Interviewer: What is the target, and where does the binder sit?

Designer: It is a phosphoesterase from Thermotogota, possibly a single domain. The site combines helices, strands and loops, with hydrophobic side chains among polar and charged ones. Every structure and outcome here is computed, and nothing is measured.

Interviewer: The target sequence is: MKLLLVSDTHVPVYLKSLPSSLIELAKQMDVVVGLGDYVDLNTVLELKSAARNFYAVHGNMDEIDVKETLPQTLAIRIAGLNVGLCHGWGPPQQIRERILKLFEEKPHVIFYGHTHFPDDSHIEETRFINPGSFGENGSVAVVEICNSQLKVSFKKLPIV

The starting minibinder, 85 residues long, is: SRRDTEEIVRIAKDYLDYKRNEPYDPEIDVKHRIKLAAVMVMGPVPQTEDNVRFWDLLVRVILRPASPEEIEDVIRAGEEYLKNQ

Folding the sequences together gives this model.
């Protein structure tokens, strides 16, 4: 199973629109995960339209219609794993610890954003994956789940 | 799914009723559109060749205040999609 993690597109602030490179990659995935700061509802709908399956949370800079459409956090089960989704908030220091506290039941993996910095790390038994910023750097993460194991690949797509 | 498409049609009918019978209020209008968006985005309603028109109409209605005719188009397209399931 292949997942595409996308965060911090910042349309139309950083990008005029989502590029075809992202849309075509999204169409190849089993799941697309939106991690916030899109920042308008049209951008969310474009990602949903490209996805076979779509899960999403809102971020700090999202417009009010996005914040009212999407949850702040989401707990889902994918390929036998408990997955937490949260954009994150505040300074990058200890952001993972703050996010972890939001989940009563500790997920196997948490997908997050906000920092614009790619991350693949652990706190105890919970893995944290941040794709970095698409809008700033063209950064995304591809997560492959096979036999309850995660393989993470960070990719940089053209944004111009 | 059939259930999510039925829910979209139901919400669109409520929105149409509001547009026909009540004065325009931007806060109420957006609440109707957010309900549609929540089902569309969070539900398992994938875009396929068979529902491209329904999807395009729904996106148009969600992104801005819709005319009664636009909402009727969503309802008609949604009902047509349900007949083909």
């Amino acid at each position: 199973m292949k997942l595409l993690l996308v965060s911090d597109t910042h349309v139309p602030v950083y990008l005029k629109s989502l590029p075809s490179s992202l849309i075509e990659l999204a169409k190849q995935m089993d799941v697309v995960v939106g991690l916030g700061d899109y920042v308008d509802l049209n951008t969310v709908l474009e990602l949903k339209s490209a996805a076979r399956n779509f899960y999403a949370v809102h971020g700090n800079m999202d417009e009010i219609d996005v914040k009212e459409t999407l949850p702040q956090t989401l707990a889902i089960r994918i390929a036998g794993l408990n997955v937490g989704l949260c954009h994150g908030w505040g300074p990058p220091q200890q952001i993972r610890e703050r996010i972890l506290k939001l989940f009563e039941e500790k997920p196997h993996v948490i997908f997050y954003g906000h920092t614009h910095f790619p991350d693949d790390s652990h706190i105890e038994e919970t893995r944290f994956i941040n794709p970095g910023s698409f809008g700033e750097n063209g950064s995304v993460a591809v997560v492959e789940i096979c036999n309850s194991q995660l393989k993470v690949s960070f990719k940089k797509l053209p944004i111009v | 799914s059939r259930r999510d498409t039925e829910e979209i049609v139901r919400i669109a009918k409520d929105y149409l009723d509001y547009k026909r019978n009540e004065p325009y209020d931007p806060e109420i209008d957006v609440k109707h559109r957010i309900k549609l968006a929540a089902v569309m985005v969070m539900g398992p309603v994938p875009q396929t060749e068979d529902n491209v028109r329904f999807w395009d109409l729904l996106v148009r209605v969600i992104l801005r205040p819709a005319s009664p005719e636009e909402i009727e188009d969503v309802i008609r397209a949604g009902e047509e999609y349900l007949k083909n399931q």

Each candidate is an edit of the running best and is compared with it. How does M42I, in the binder's second helix, fare?

Designer: It ranks lower, so the start remains the running best. Methionine lies against the target's loop residues L70 and P71, while the isoleucine candidate cannot be placed reliably. A flexible, unbranched chain may suit that loop better.

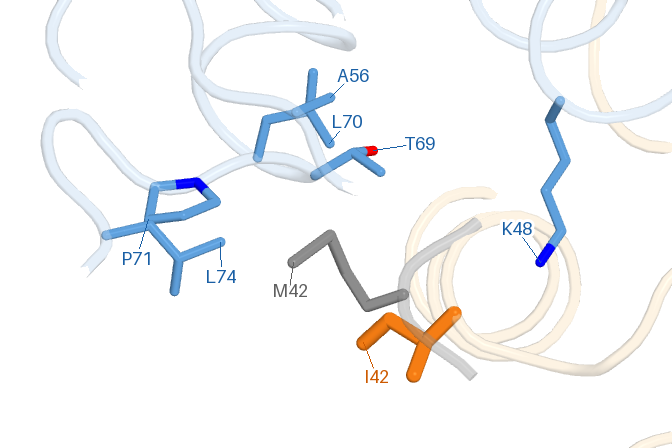
M42I, with the old side chain gray, the new one orange and target residues blue, including L70 and P71. In every panel, a dashed line is a polar contact in that particular model; the discussion ignores those that don't recur across predictions.

Interviewer: What about V45L, in the following loop?

Designer: That is predicted to be strongly advantageous and gives the new running best. Valine only grazes the target's K48, whereas leucine makes a backbone hydrogen bond to it. Since the bond uses the main chain, the benefit may come from how the loop settles.

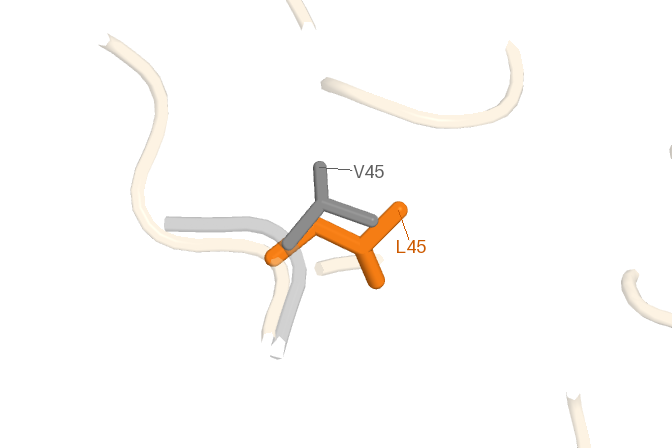
V45L, with no target residue near enough to be drawn.

Interviewer: And V41R, in the second helix?

Designer: It ranks far lower. Valine nestles against the target's V44, F54 and T69, with a backbone hydrogen bond to K48. Arginine yields no dependable complex, plausibly because a long, charged chain is hard to bury in this largely hydrophobic spot.

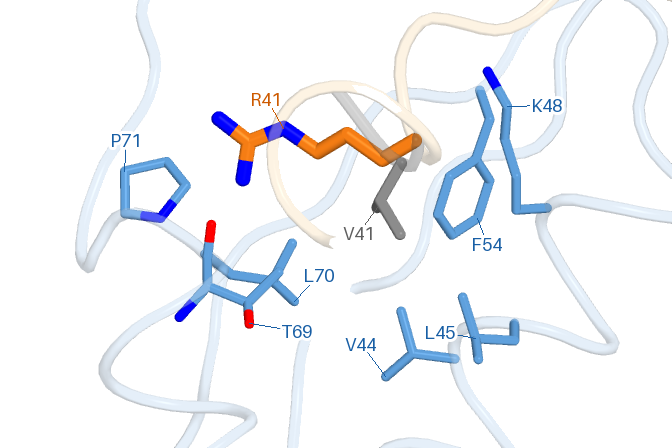
V41R laid onto the earlier design's pose, with target residues including V44, F54 and T69.

Interviewer: What does M40L, next door, do?

Designer: The edit is predicted to be beneficial and is carried forward. Both residues make a backbone hydrogen bond to the target's K48, and the binder's V41 loses its own bond to that lysine. The contacts don't explain the gain.

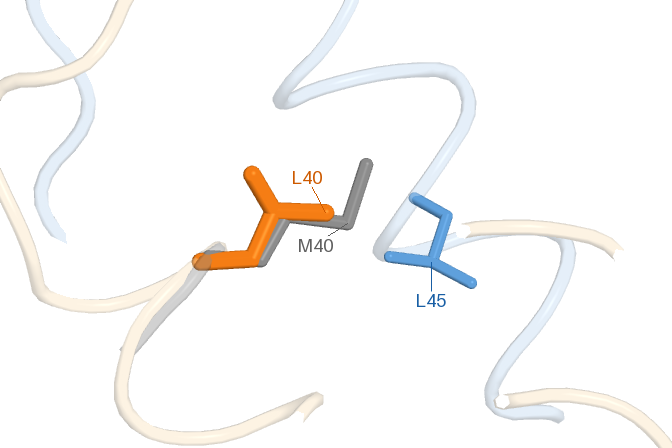
M40L beside the target's L45.

Interviewer: How about L63I, in the third helix?

Designer: This candidate ranks far lower. Leucine spans the target's L41, N42 and L45, but isoleucine keeps only N42. Elsewhere, binder Q47 gains contact with target S49, while binder W55 loses its hydrogen bond to that serine and binder M42 leaves target L70. Branching nearer the backbone probably costs the reach needed to meet the target's leucines.

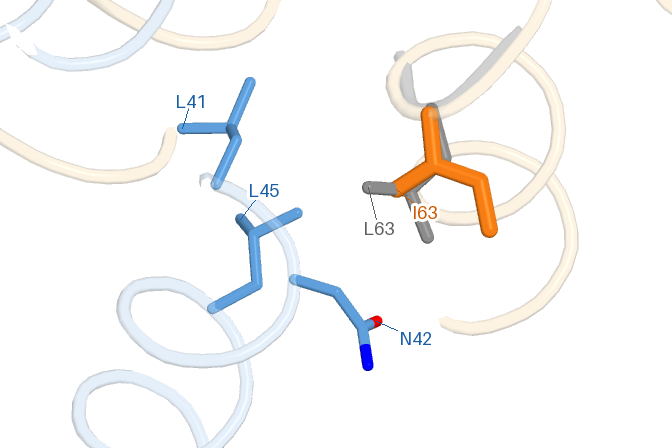
L63I with the target's L41, N42 and L45.

Interviewer: What happens with A37E, in the second helix?

Designer: It is predicted to be severely damaging. Alanine just brushes the target's L41 and T69, and with glutamate the binder's placement becomes uncertain. Such light contact may mark a tight gap with little room for a larger, charged group.

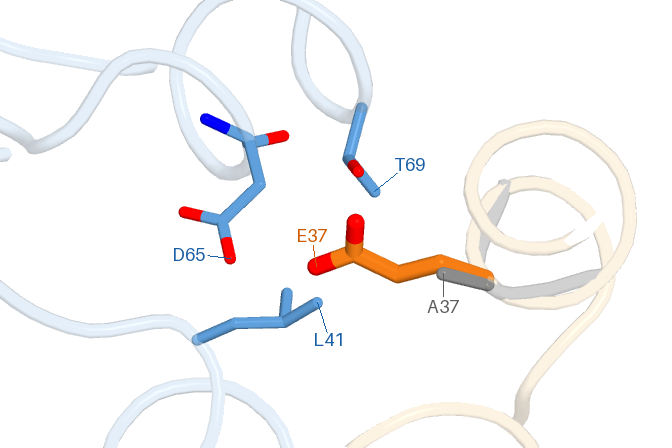
A37E laid onto the earlier design's pose, with the target's L41, D65 and T69.

Interviewer: And V41F?

Designer: Phenylalanine ranks far lower. Valine rests against the target's V44 and F54, but no trustworthy arrangement emerges with the ring. Being hydrophobic seems insufficient here, and the aromatic group is probably too bulky.

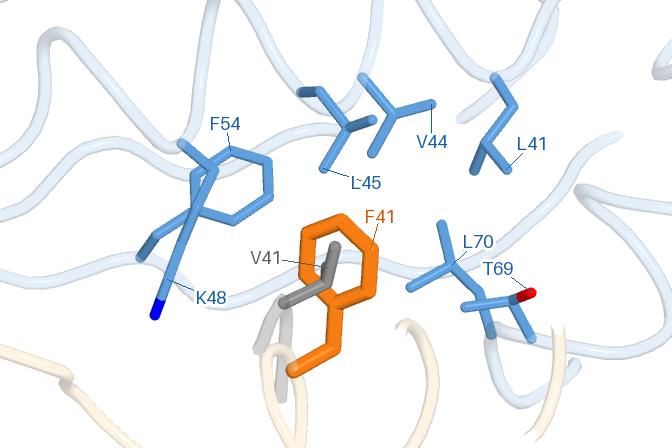
V41F among target residues including V44, L45 and F54.

Interviewer: Where does Q47P, in the loop, land?

Designer: It ranks far lower than the running best. Proline sits more snugly against the target's S49 than glutamine does, yet binder L45 loses its backbone hydrogen bond to target K48, and binder W55 its bond to S49. Proline restricts the backbone, which may pull the loop out of shape.

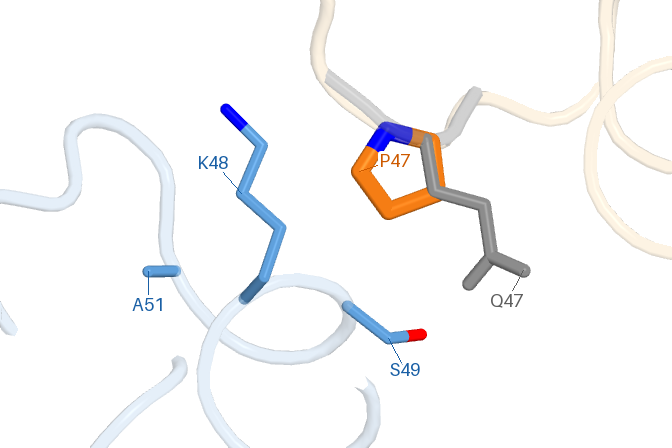
Q47P with the target's K48, S49 and A51.

Interviewer: What is the prediction for L63K?

Designer: It is predicted to be highly deleterious. Lysine hydrogen bonds to the target's N42 and still meets its L45, but gives up its L41. The hydrogen bond to target S49 also passes from binder W55 to Q47. New polar bonds apparently don't make up for leucine's hydrophobic fit.

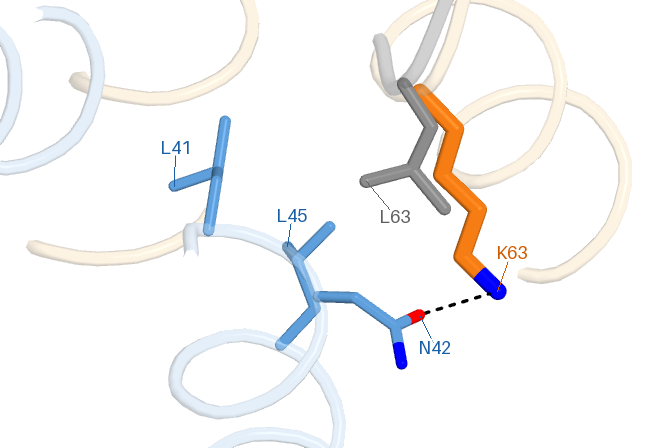
L63K alongside the target's L41, N42 and L45.

Interviewer: How does I34R, in the second helix, compare?

Designer: It ranks much lower. Isoleucine leans on the target's D65 and E68. Arginine keeps the E68 contact and forms a salt bridge with D65, but binder W55 loses its hydrogen bond to target S49. Pairing charges means stripping water from them, so the bridge may offer too little to offset a disturbed fit.

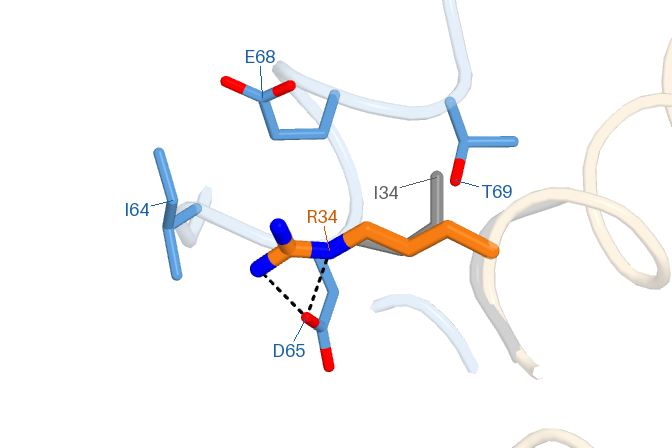
I34R with the target's I64, D65, E68 and T69.

Interviewer: And P46E, in the loop?

Designer: This one ranks higher and becomes the running best. Proline scarcely reaches the target's R52, while glutamate settles against it. A negative side chain plausibly suits that positive neighbour, although no salt bridge is modelled, and a freer backbone could also help.

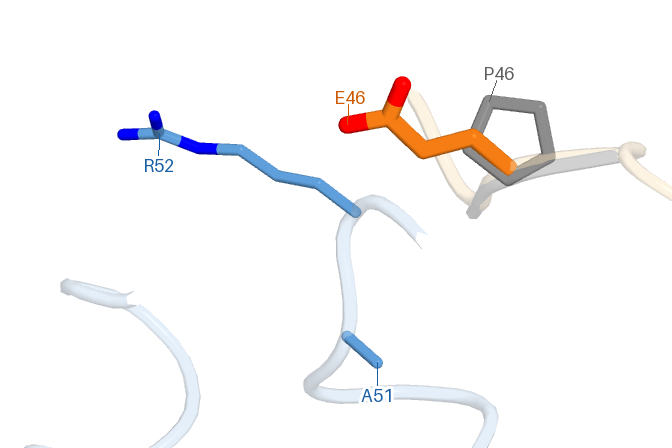
P46E beside the target's A51 and R52.

Interviewer: What about V41L?

Designer: It is predicted to be neutral, so valine stays. Leucine keeps the target's V44, loses F54 and picks up the target's L45, K48 and L70. The spot seems to accept another medium aliphatic chain, though touching more residues brings no evident advantage.

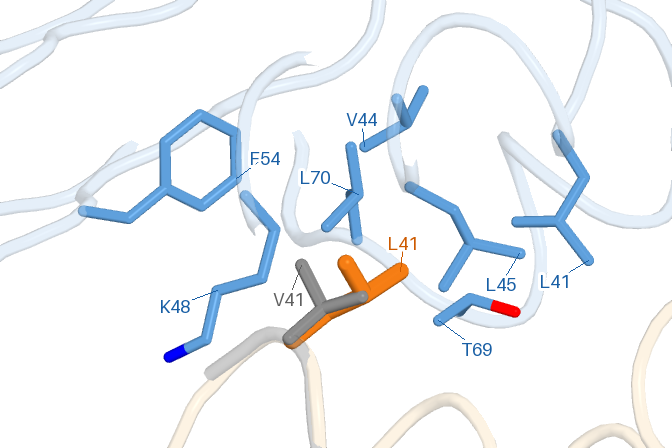
V41L among target residues including V44, L45, K48 and L70.

Interviewer: How does L63V do?

Designer: Valine ranks lower. Like isoleucine, it retains the target's N42 and loses the target's L41 and L45. Binder residues A37 and I62 now meet L41, but that apparently cannot replace leucine's reach.

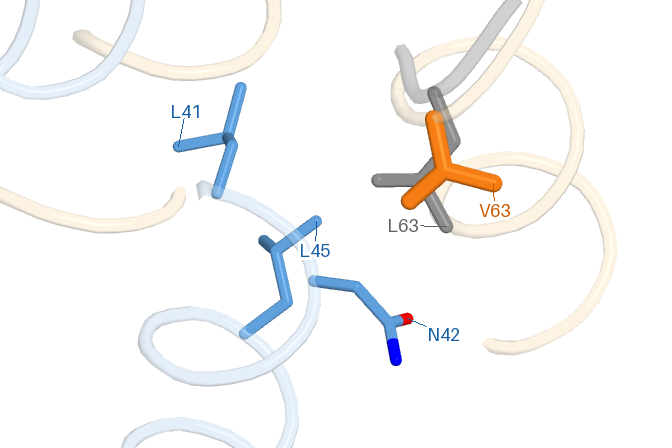
L63V with the target's L41, N42 and L45.

Interviewer: And L40M, which restores the starting residue?

Designer: The reversal is predicted to be deleterious, so leucine is kept. The backbone hydrogen bond to the target's K48 is present either way. This agrees with M40L, though the reason for the preference remains unclear.

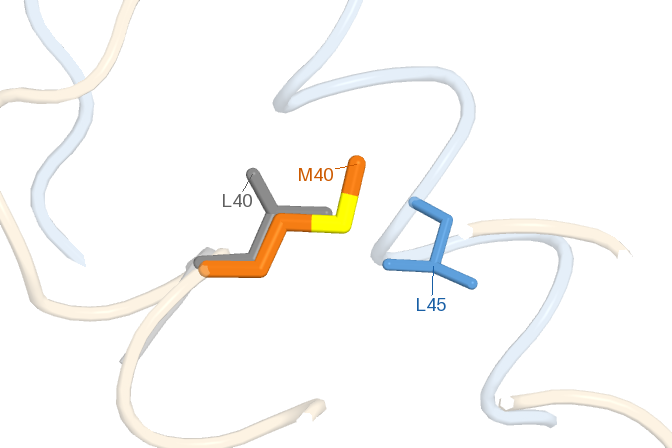
L40M next to the target's L45.

Interviewer: What comes of V41A?

Designer: It is predicted to be very damaging. Valine's close fit against the target's V44 and F54 gives way to glancing contacts with the target's L45, K48, F54, T69 and L70. A methyl group probably leaves the space underfilled.

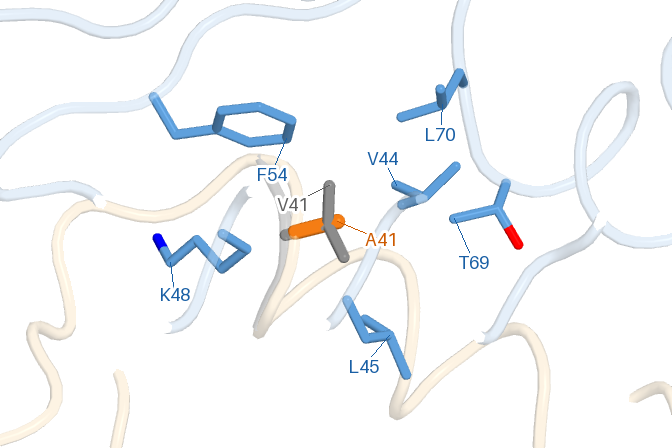
V41A with target residues including V44, F54 and L70.

Interviewer: How about W55Y, in the third helix?

Designer: Tyrosine ranks lower. Tryptophan covers the target's K48 and S49 and hydrogen bonds to the serine, whereas tyrosine keeps only the S49 contact, without the bond. Binder V41 gains target T69, but binder E46 loses target R52. The larger indole ring seems better shaped to combine coverage with hydrogen bonding.

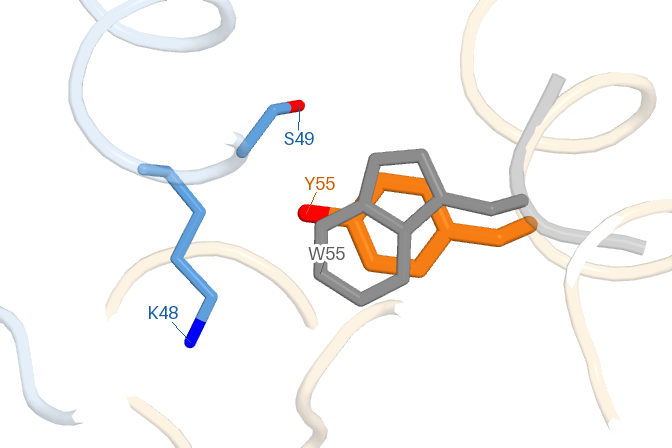
W55Y with the target's K48 and S49.

Interviewer: And A37Q?

Designer: It ranks far lower. Alanine's faint contact with the target's L41 and T69 is exchanged for a complex that cannot be modelled with confidence. Uncharged glutamine fares like glutamate, which points to size more than charge.

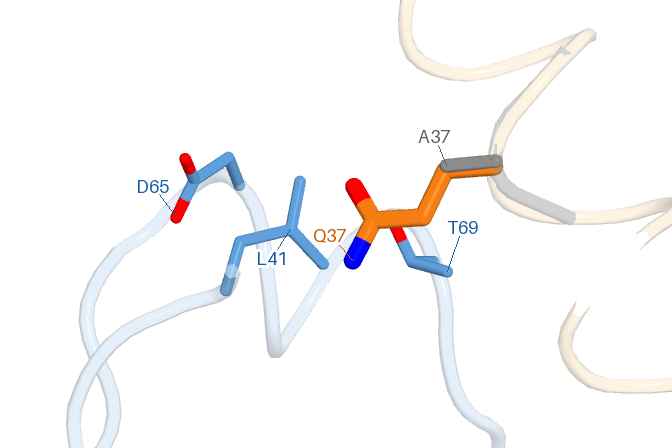
A37Q laid onto the earlier design's pose, with the target's L41, D65 and T69.

Interviewer: Which candidate is best overall?

Designer: The one carrying V45L, M40L and P46E, which ranks far higher than the start and has a confidently predicted interface. Its sequence is: SRRDTEEIVRIAKDYLDYKRNEPYDPEIDVKHRIKLAAVLVMGPLEQTEDNVRFWDLLVRVILRPASPEEIEDVIRAGEEYLKNQ

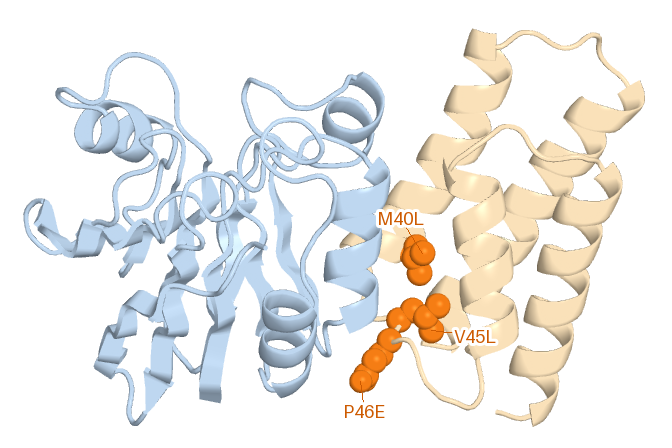
The whole final complex, with the target pale blue, the binder pale orange and the side chains changed by M40L, V45L and P46E as orange spheres.

Interviewer: So what does this target want from a binder?

Designer: The predictions favor closely fitted hydrophobic side chains. Binder position 41 suits valine or leucine against the target's V44, and position 63 suits leucine across the target's L41, N42 and L45. They also favor methionine at 42 against target L70 and P71, isoleucine at 34 against target D65 and E68, and tryptophan at 55, hydrogen bonded to target S49.

The target's K48 is held by backbone hydrogen bonds from binder L40, G43 and L45, and leucine is the preferred residue tried at both 40 and 45. Glutamate is favored at binder position 46, beside target R52.

On the binder, the predictions argue against long side chains at 37; tiny, aromatic or charged ones at 41; beta-branched residues or lysine at 63; and proline at 47. They also caution against chasing a new salt bridge or hydrogen bond at the expense of the surrounding fit.